# Substitutions in a minibinder against a DUF402 protein

The target is a DUF402 domain-containing protein from Bacillales.

Target sequence: MHVIERKKRYDGTVTEYRCRLVRRREREMVLLYAIPQPFKLNAASWTVHIPAGTYTVAYYWEHLPYNVYHWRTPAGISLGSYFNIVKDTCIAENCVSYTDMIVDVMVMPNGDYAVLDEDELPAPLDVFENGRVKSSVDQLLRHLDEVMRYLYEETDRLIEAGNIKGIVRL

Starting binder sequence: RRRRFRIRLTPAQIKYLAEYLVREVGGEEAEELLRHAEALLDPSVSEDAKRRHRARAEEILAKYFLLNFR

Co-folded model of the target and the binder:
């Protein structure tokens, strides 16, 4: 079963991705898609390897100002989590849509994190969008340990239950 | 900026990452990691030796994948 992820960039352009549905709830959704090519991830001072075939287990919540791309190999190994700061998340029958607010938070497997793309903002972070984006980042960082524990535990549960095709925890 | 998330990998997961490193990065540490992974999967290897193999494997994995082990 497939669902469209619809990202509206801050400049108004729209990108859509066809994803596999893993789980749906009234105001929450989990999608899956595979990264087609290996890459190195550079964030702040980090360089880390992401193998080909790494899956994105994507979590969306209508009530939160972020979503997350949680990366897992086909062997079930977590390689990091990439939080998008967003607004207007809407979960519909065959689509999840949101507005991307430029700033992201990368969390490495060792737990280190960095706030990304502040330099792309049209105004300082604490002024941009009347401070709502800074507030959203602060909310995420305040609850980061809890959110990360949830991602690890819930993704492991979905894998063990057979809900994520293509991941077999070795 | 630092958060601490500790993980545990199975020997098969360690071997998965070791094979990736040998194939895509190469080098002496990648080949060493593969040998440790194979030892962890070998039932003839003592539990004491396996603990040493795991410790070294985890050092290499932390370097290349930024993993934090229990």
């Amino acid at each position: 079963m497939h669902v469209i992820e619809r990202k509206k960039r801050y400049d108004g352009t729209v990108t859509e991705y066809r994803c596999r549905l893993v789980r749906r709830r009234e105001r929450e959704m989990v999608l899956l898609y595979a990264i087609p090519q290996p890459f190195k991830l550079n964030a702040a001072s980090w360089t880390v390897h992401i193998p080909a075939g790494t899956y994105t287990v994507a979590y969306y919540w209508e009530h939160l100002p972020y979503n997350v791309y949680h990366w897992r190999t086909p062997a079930g190994i977590s390689l990091g989590s990439y939080f998008n700061i967003v607004k207007d998340t809407c979960i519909a029958e065959n689509c999840v849509s949101y507005t991307d607010m430029i700033v992201d938070v990368m969390v490495m497997p060792n737990g280190d994190y960095a706030v990304l793309d502040e330099d792309e903002l049209p105004a300082p972070l604490d002024v941009f969008e009347n401070g709502r984006v800074k507030s959203s980042v602060d909310q995420l960082l305040r609850h980061l340990d809890e959110v990360m524990r949830y991602l690890y535990e819930e993704t492991d549960r979905l894998i063990e239950a057979g809900n994520i095709k293509g991941i077999v925890r070795l | 900026r630092r958060r601490r998330f500790r993980i545990r990998l199975t020997p098969a997961q360690i071997k998965y990452l070791a094979e990736y490193l040998v194939r895509e990065v190469g080098g002496e540490e990648a080949e060493e990691l593969l040998r440790h992974a194979e030892a962890l999967l070998d039932p003839s290897v003592s539990e004491d030796a396996k603990r040493r193999h795991r410790a070294r494997a985890e050092e290499i994995l932390a370097k290349y994948f930024l993993l934090n082990f229990r």

All structures are modeled, and the effects on binding are estimates drawn from them that have not been tested experimentally.

## 1. F5R/Y20W

Against the starting binder, which is the first reference, F5R/Y20W is classed as neutral for predicted affinity. The binder gains a charge in a loop and a larger ring in helix 1, but it cannot be placed reliably on the target before or after, so there are no contacts to compare. Neither substitution is kept.

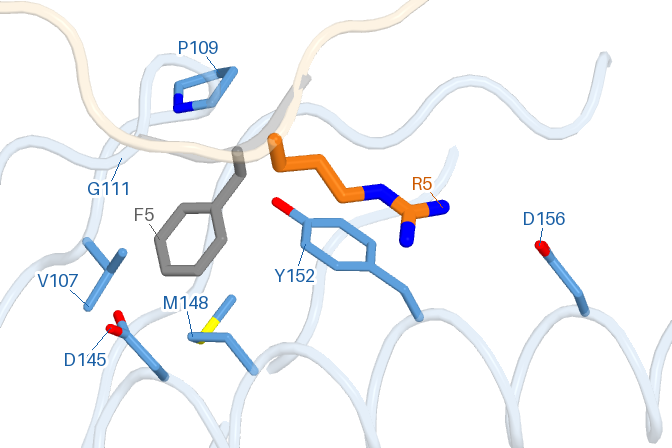
F5R near target V107, M148 and Y152, with the old side chain gray, the new one orange and target residues blue. These views use one predicted model apiece and draw its polar contacts as dashes; the text goes by what most predictions agree on, which may be fewer bonds.

## 2. E24D/L67F

Following E24D/L67F, predicted affinity for the target increases greatly. The binder now has a credible binding mode, in which its loop residue F67 rests against target I77, L79 and P109, while its D24, in helix 1, grazes target P38. An aromatic ring plausibly suits that nonpolar patch, although the effects of the two substitutions cannot be separated. This design becomes the reference.

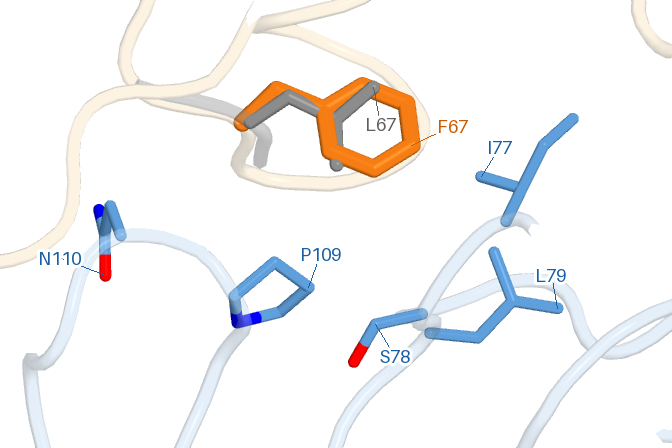
L67F with target I77, L79 and P109.

## 3. F5W

Checked in silico, F5W looks like a wash. Binder F5 lies against target N110, G111, M148 and Y152 and forms a backbone hydrogen bond with N110. Tryptophan covers the same residues and reaches target V107, but lacks the bond, so gain and loss may cancel. F5 stays.

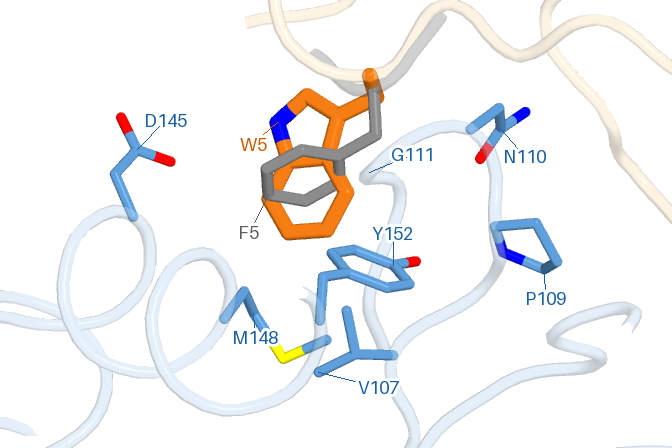
F5W with target V107, N110, M148 and Y152.

## 4. Q13Y/L66T

When Q13Y/L66T is introduced into the reference, predicted binding declines sharply, and the binder has no dependable placement. In the reference, binder Q13 hydrogen-bonds to the backbone of target A75 and touches target I77 and L170, while binder L66 covers target W46 and M108 and pairs with the target backbone at N110. Disturbing either site could be responsible. Both substitutions are dropped.

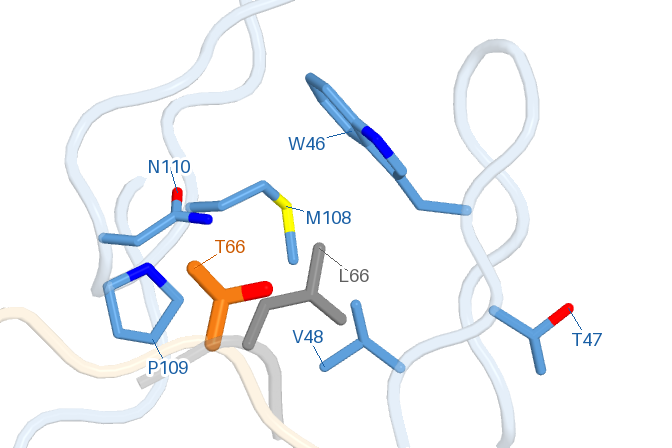
L66T laid onto the reference pose, with target W46, M108 and N110.

## 5. R2F/L9R

The computed classification of R2F/L9R is strongly affinity-reducing. Binder F2 finds new contacts around target L144 and M148, but R9 only brushes target I77, where leucine was seated. The binder shifts, losing the hydrogen bonds from its T10 and Q13 and the contact of its F67 with target I77. A charge beside nonpolar I77 may be unfavorable, or the new ring may pull the binder out of place. The reference stands.

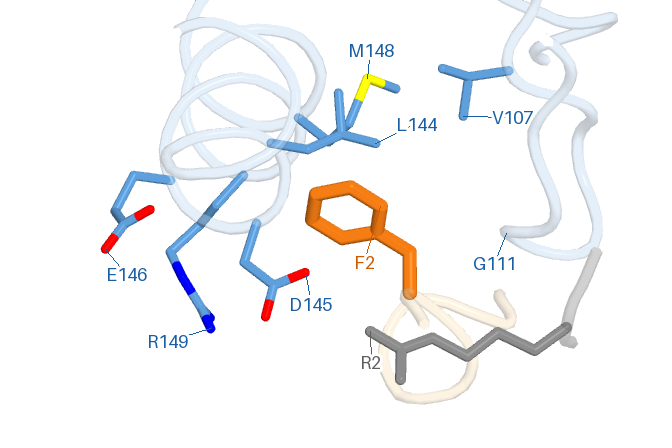
R2F with target L144, D145 and M148, the old binder laid onto the new pose.

## 6. Y20N

Modeled affinity is maintained following Y20N. In binder helix 1, tyrosine touches target H49 and P51, whereas the smaller asparagine reaches only P51. Its neighbors appear to compensate: binder L21 meets target H49, and binder D24 hydrogen-bonds to that histidine and settles against target P38. Y20 is retained.

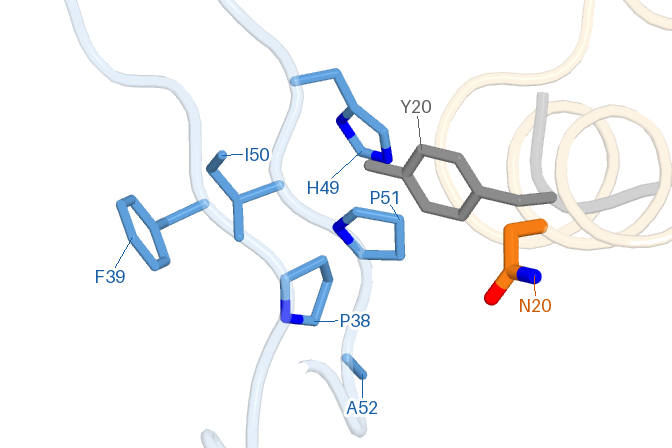
Y20N with target P38, H49 and P51.

## 7. V25K/F67L

In silico, V25K/F67L looks like a major downgrade. Binder V25 touches target H49, but lysine finds no lasting partner. Leucine at binder position 67 keeps target P109 and gives up I77 and L79. This fits a role for the ring in design 2, though the lysine may share the blame. The pair is discarded.

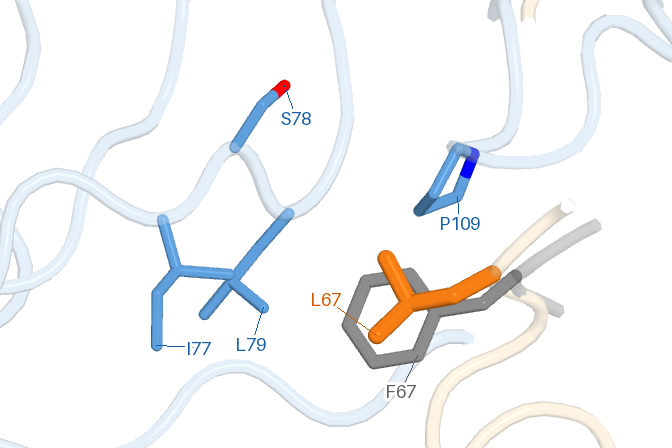
F67L with target I77, L79 and P109.

## 8. R2H/D24A

With R2H/D24A in the reference, predicted binding declines. Binder R2 has only glancing contact with target D112 and D145, as does binder D24 with target P38, and neither replacement holds a contact. Binder F67 also loses target L79, suggesting that these peripheral residues may help seat the rest. Neither substitution is kept.

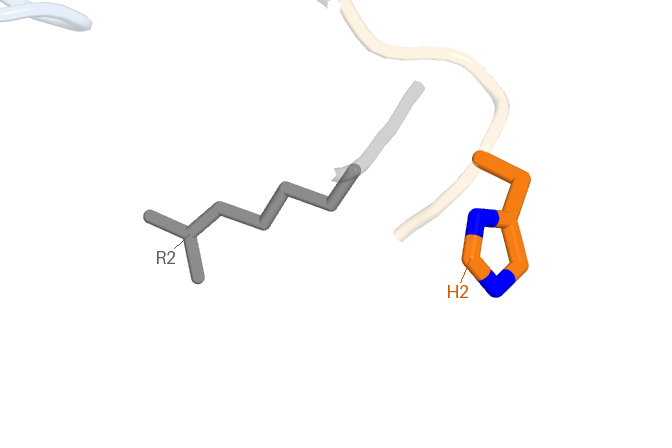
R2H, the old binder laid onto the new pose, with no target residue near enough to draw.

## 9. R3Y/F65Y

R3Y/F65Y is predicted to be affinity-neutral. Binder R3 skims target N110 and D112, while Y3 lies against target G111, D145, M148 and Y152. In binder helix 3, Y65 keeps target L79 and exchanges packing against target H49 for a hydrogen bond to its backbone and contact with V48. Binder F67 loses target L79, which may offset the gains. The reference is unchanged.

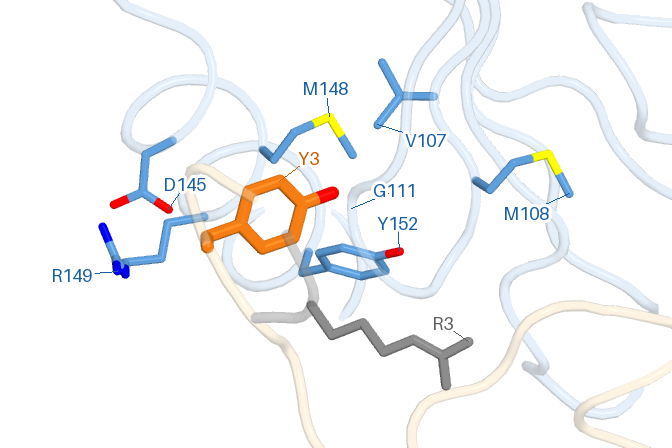
R3Y with target D145, M148 and Y152, the old binder laid onto the new pose.

## 10. F5L

Following F5L, computed affinity decreases relative to the reference. Leucine preserves the backbone hydrogen bond to target N110 and still touches target G111, M148 and Y152, but no longer packs against N110. Since tryptophan is tolerated, a broad, flat ring probably covers this surface better than a smaller branched chain. F5 stays.

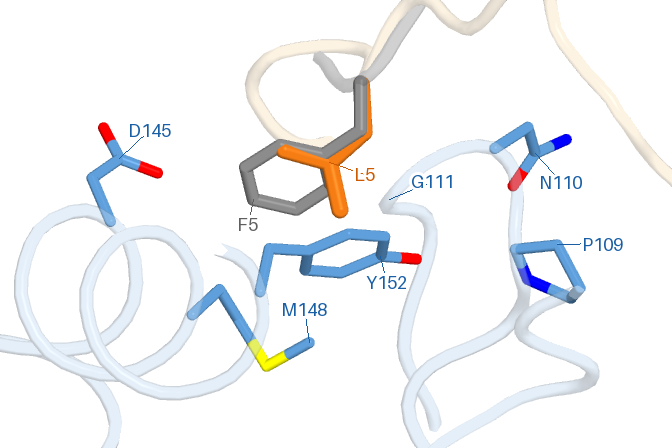
F5L with target N110, G111, M148 and Y152.

## 11. R3H/L17I

Checked computationally, R3H/L17I looks like a downgrade. Binder position 3 trades faint contacts with target N110 and D112 for packing against target D145 and a hydrogen bond to it from the binder backbone. Binder I17 touches target I77, as leucine does. The binder even gains a salt bridge from its R4 to target D112, so the contacts do not explain the decline. The pair is dropped.

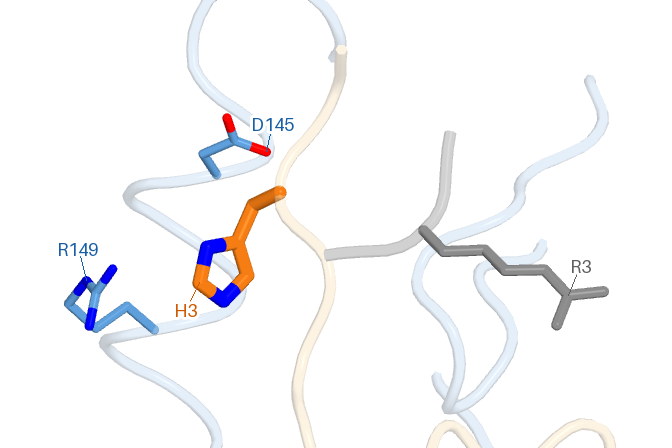
R3H with target D145 and R149, the old binder laid onto the new pose.

## 12. F65Q

When F65Q is introduced, modeled binding declines steeply, leaving no well-defined complex. Binder F65 extends from helix 3 onto target H49 and L79. Tyrosine is tolerated here in design 9, so the aromatic ring seems to provide an anchor that flexible, polar glutamine cannot. F65 is retained.

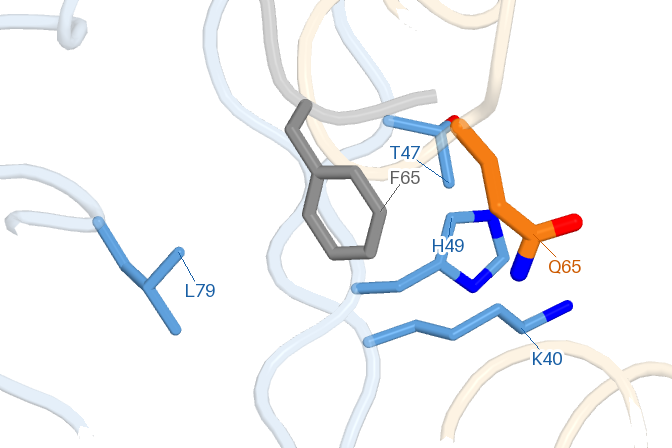
F65Q laid onto the reference pose, with target H49 and L79.

## 13. Y16A/R70D

The computed classification of Y16A/R70D is affinity-enhancing. Alanine gives up the contacts of binder Y16 with target T73 and A75, and binder position 70 has no stable contact in either form. Helix 1 finds new partners: binder Y20 reaches target T73, R23 hydrogen-bonds to the target backbone at A52, and Q13 moves its bond from target A75 to L170, where binder T10 loses one. Removing a bulky ring may let the helix settle, though the charge reversal could also contribute. This design becomes the reference.

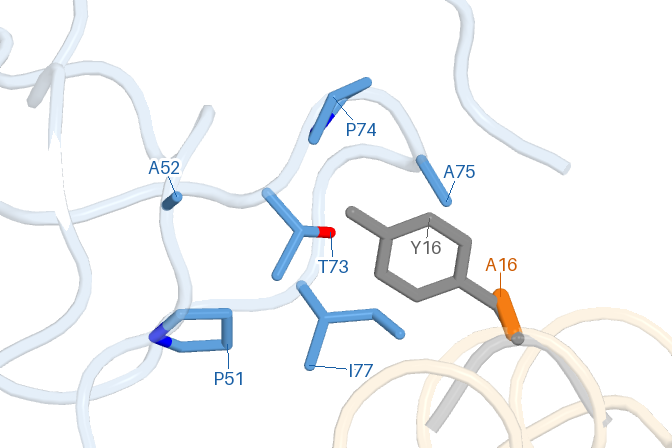
Y16A with target A52, T73 and A75.

## 14. L17V/F67P

Predicted affinity decreases greatly following L17V/F67P, and the binder's position becomes uncertain. In the reference, binder L17 and F67 both touch target I77, and F67 also covers target L79 and P109. Valine is shorter, and proline removes the aromatic ring while constraining the backbone, so the pair probably uncovers this patch. Neither is carried forward.

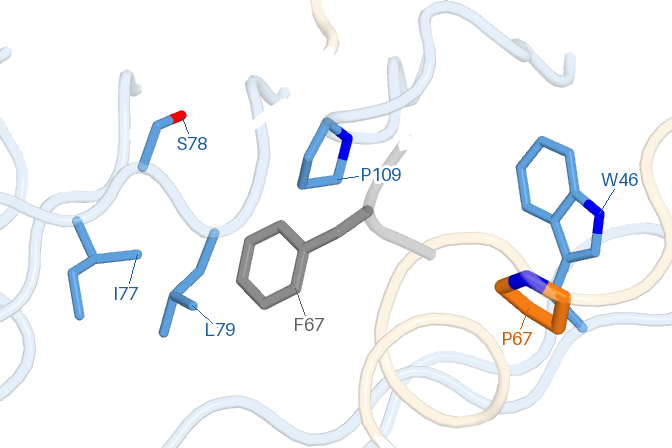
F67P laid onto the reference pose, with target I77, L79 and P109.

## 15. F5W/A12R

In silico, F5W/A12R comes out about even. Tryptophan adds target V107 and N110 to the G111, M148 and Y152 contacts of binder F5, while binder position 12 touches target L170 as either alanine or arginine. As in design 3, a larger ring brings no evident benefit. The reference stands.

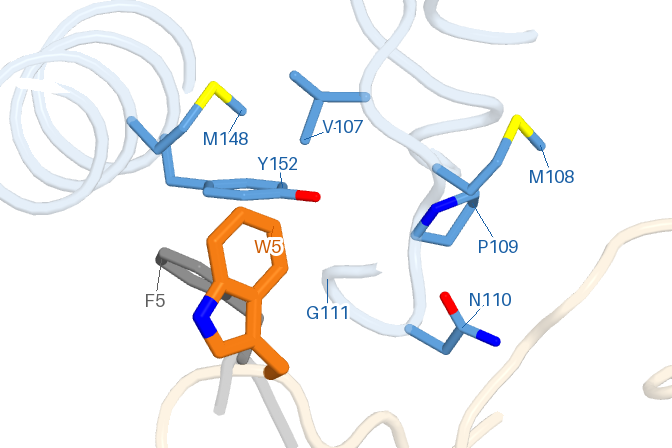
F5W with target V107, N110, M148 and Y152.

## 16. F5Y/I7F

When F5Y/I7F enters the reference, predicted binding declines. Binder Y5 adds contacts with target P109 and N110, including a backbone hydrogen bond. Binder F7 lies against target S78, P109 and Y152, whereas I7 only grazes target I77. However, binder F65 loses target L79, so the bulkier loop may gain its contacts at the expense of a more valuable one. Both substitutions are dropped.

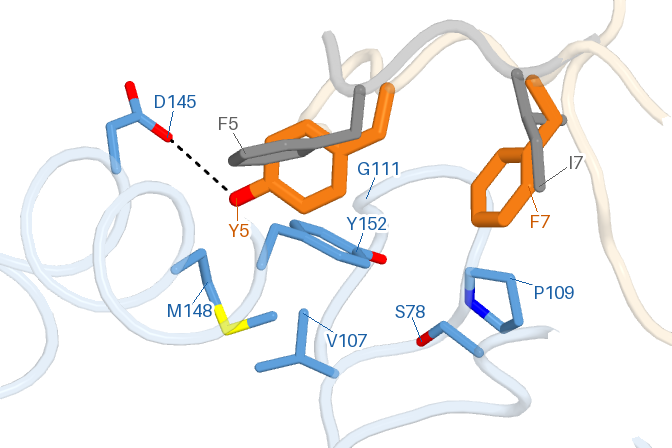
F5Y/I7F with target S78, P109, M148 and Y152.

## 17. F5L/L17E

F5L/L17E is predicted to be strongly affinity-reducing, with no reliable binding mode. In the reference, binder F5 sits against target G111, M148 and Y152, and binder L17 against target I77. F5L alone does less harm in design 10, on an earlier reference, which suggests an added cost for placing charged glutamate against a nonpolar side chain. The pair is discarded.

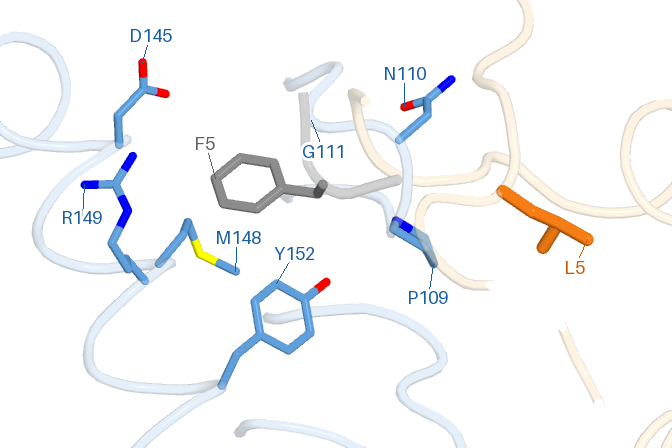
F5L laid onto the reference pose, with target G111, M148 and Y152.

## 18. L66G

Following L66G, modeled affinity increases. Binder L66 lies against target W46 and M108 and shares a backbone hydrogen bond with target N110, whereas glycine only skims target W46, T47 and M108. Binder I7 now meets target P109 and N110, and binder Y20 hydrogen-bonds to target T73. Meanwhile, binder F5 leaves target M148 and Y152, and binder L9 leaves target I77. Glycine's flexibility may allow a better overall fit, though this exchange of contacts does not clearly explain the gain. This design becomes the reference.

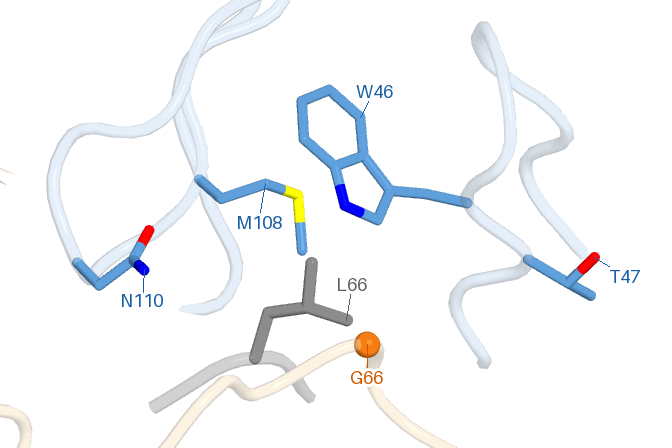
L66G with target W46, T47, M108 and N110.

## 19. K63Y

Checked in silico, K63Y looks like a wash. This position in binder helix 3 has only marginal contact with target T47 as either residue, so it probably lies too near the rim to matter much. Binder F5 regains target M148 without evident benefit. K63 stays.

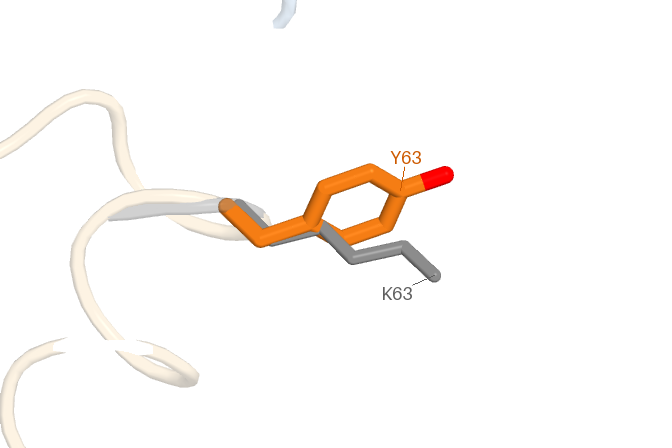
K63Y, with no target residue near enough to draw.

## What the predictions favor

The best binder is design 18, which carries Y16A/E24D/L66G/L67F/R70D. It has a confidently modeled interface and is predicted to bind far better than the start.

Final binder sequence: RRRRFRIRLTPAQIKALAEYLVRDVGGEEAEELLRHAEALLDPSVSEDAKRRHRARAEEILAKYFGFNFD

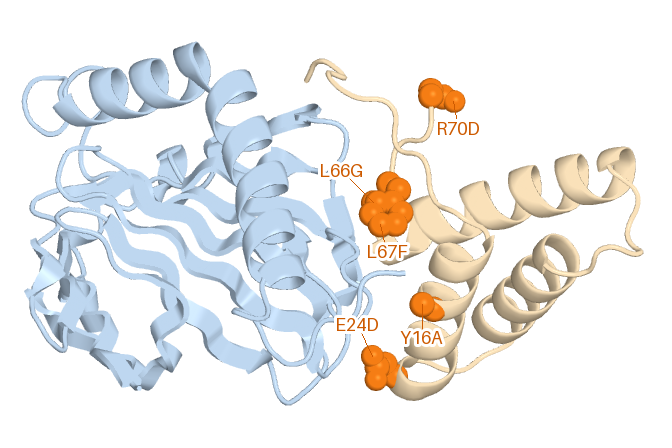
The final complex, with the target pale blue, the binder pale orange and side chains that differ from the start as orange spheres.

The predictions favor nonpolar cover for target I77, L79 and P109 and for the surface around H49. On the binder, this means an aromatic ring at 65, phenylalanine at 67 and leucine at 17, although only position 65 is tested alone. At binder position 5, beside target N110 and G111, phenylalanine or tryptophan does better than leucine.

Hydrogen bonds surround this core. In the final model, binder Q13, Y20, R23 and D24 bond to target L170, T73, A75, A52 and H49, mostly through the target's backbone, and binder Y64 pairs backbone to backbone with target H49. Polar groups appear to suit these helix 1 positions, with binder L21 and V25 adding nonpolar contact to target H49.

Smaller residues are favored at binder position 66, as glycine, and at 16, as alanine in combination with R70D. The predictions argue against replacing the rings at 65 and 67 with nonaromatic residues and, less certainly, against charges at binder positions 9 and 17 near target I77. They give no reward for extra aromatic bulk in the binder's N-terminal loop, even where it adds contacts.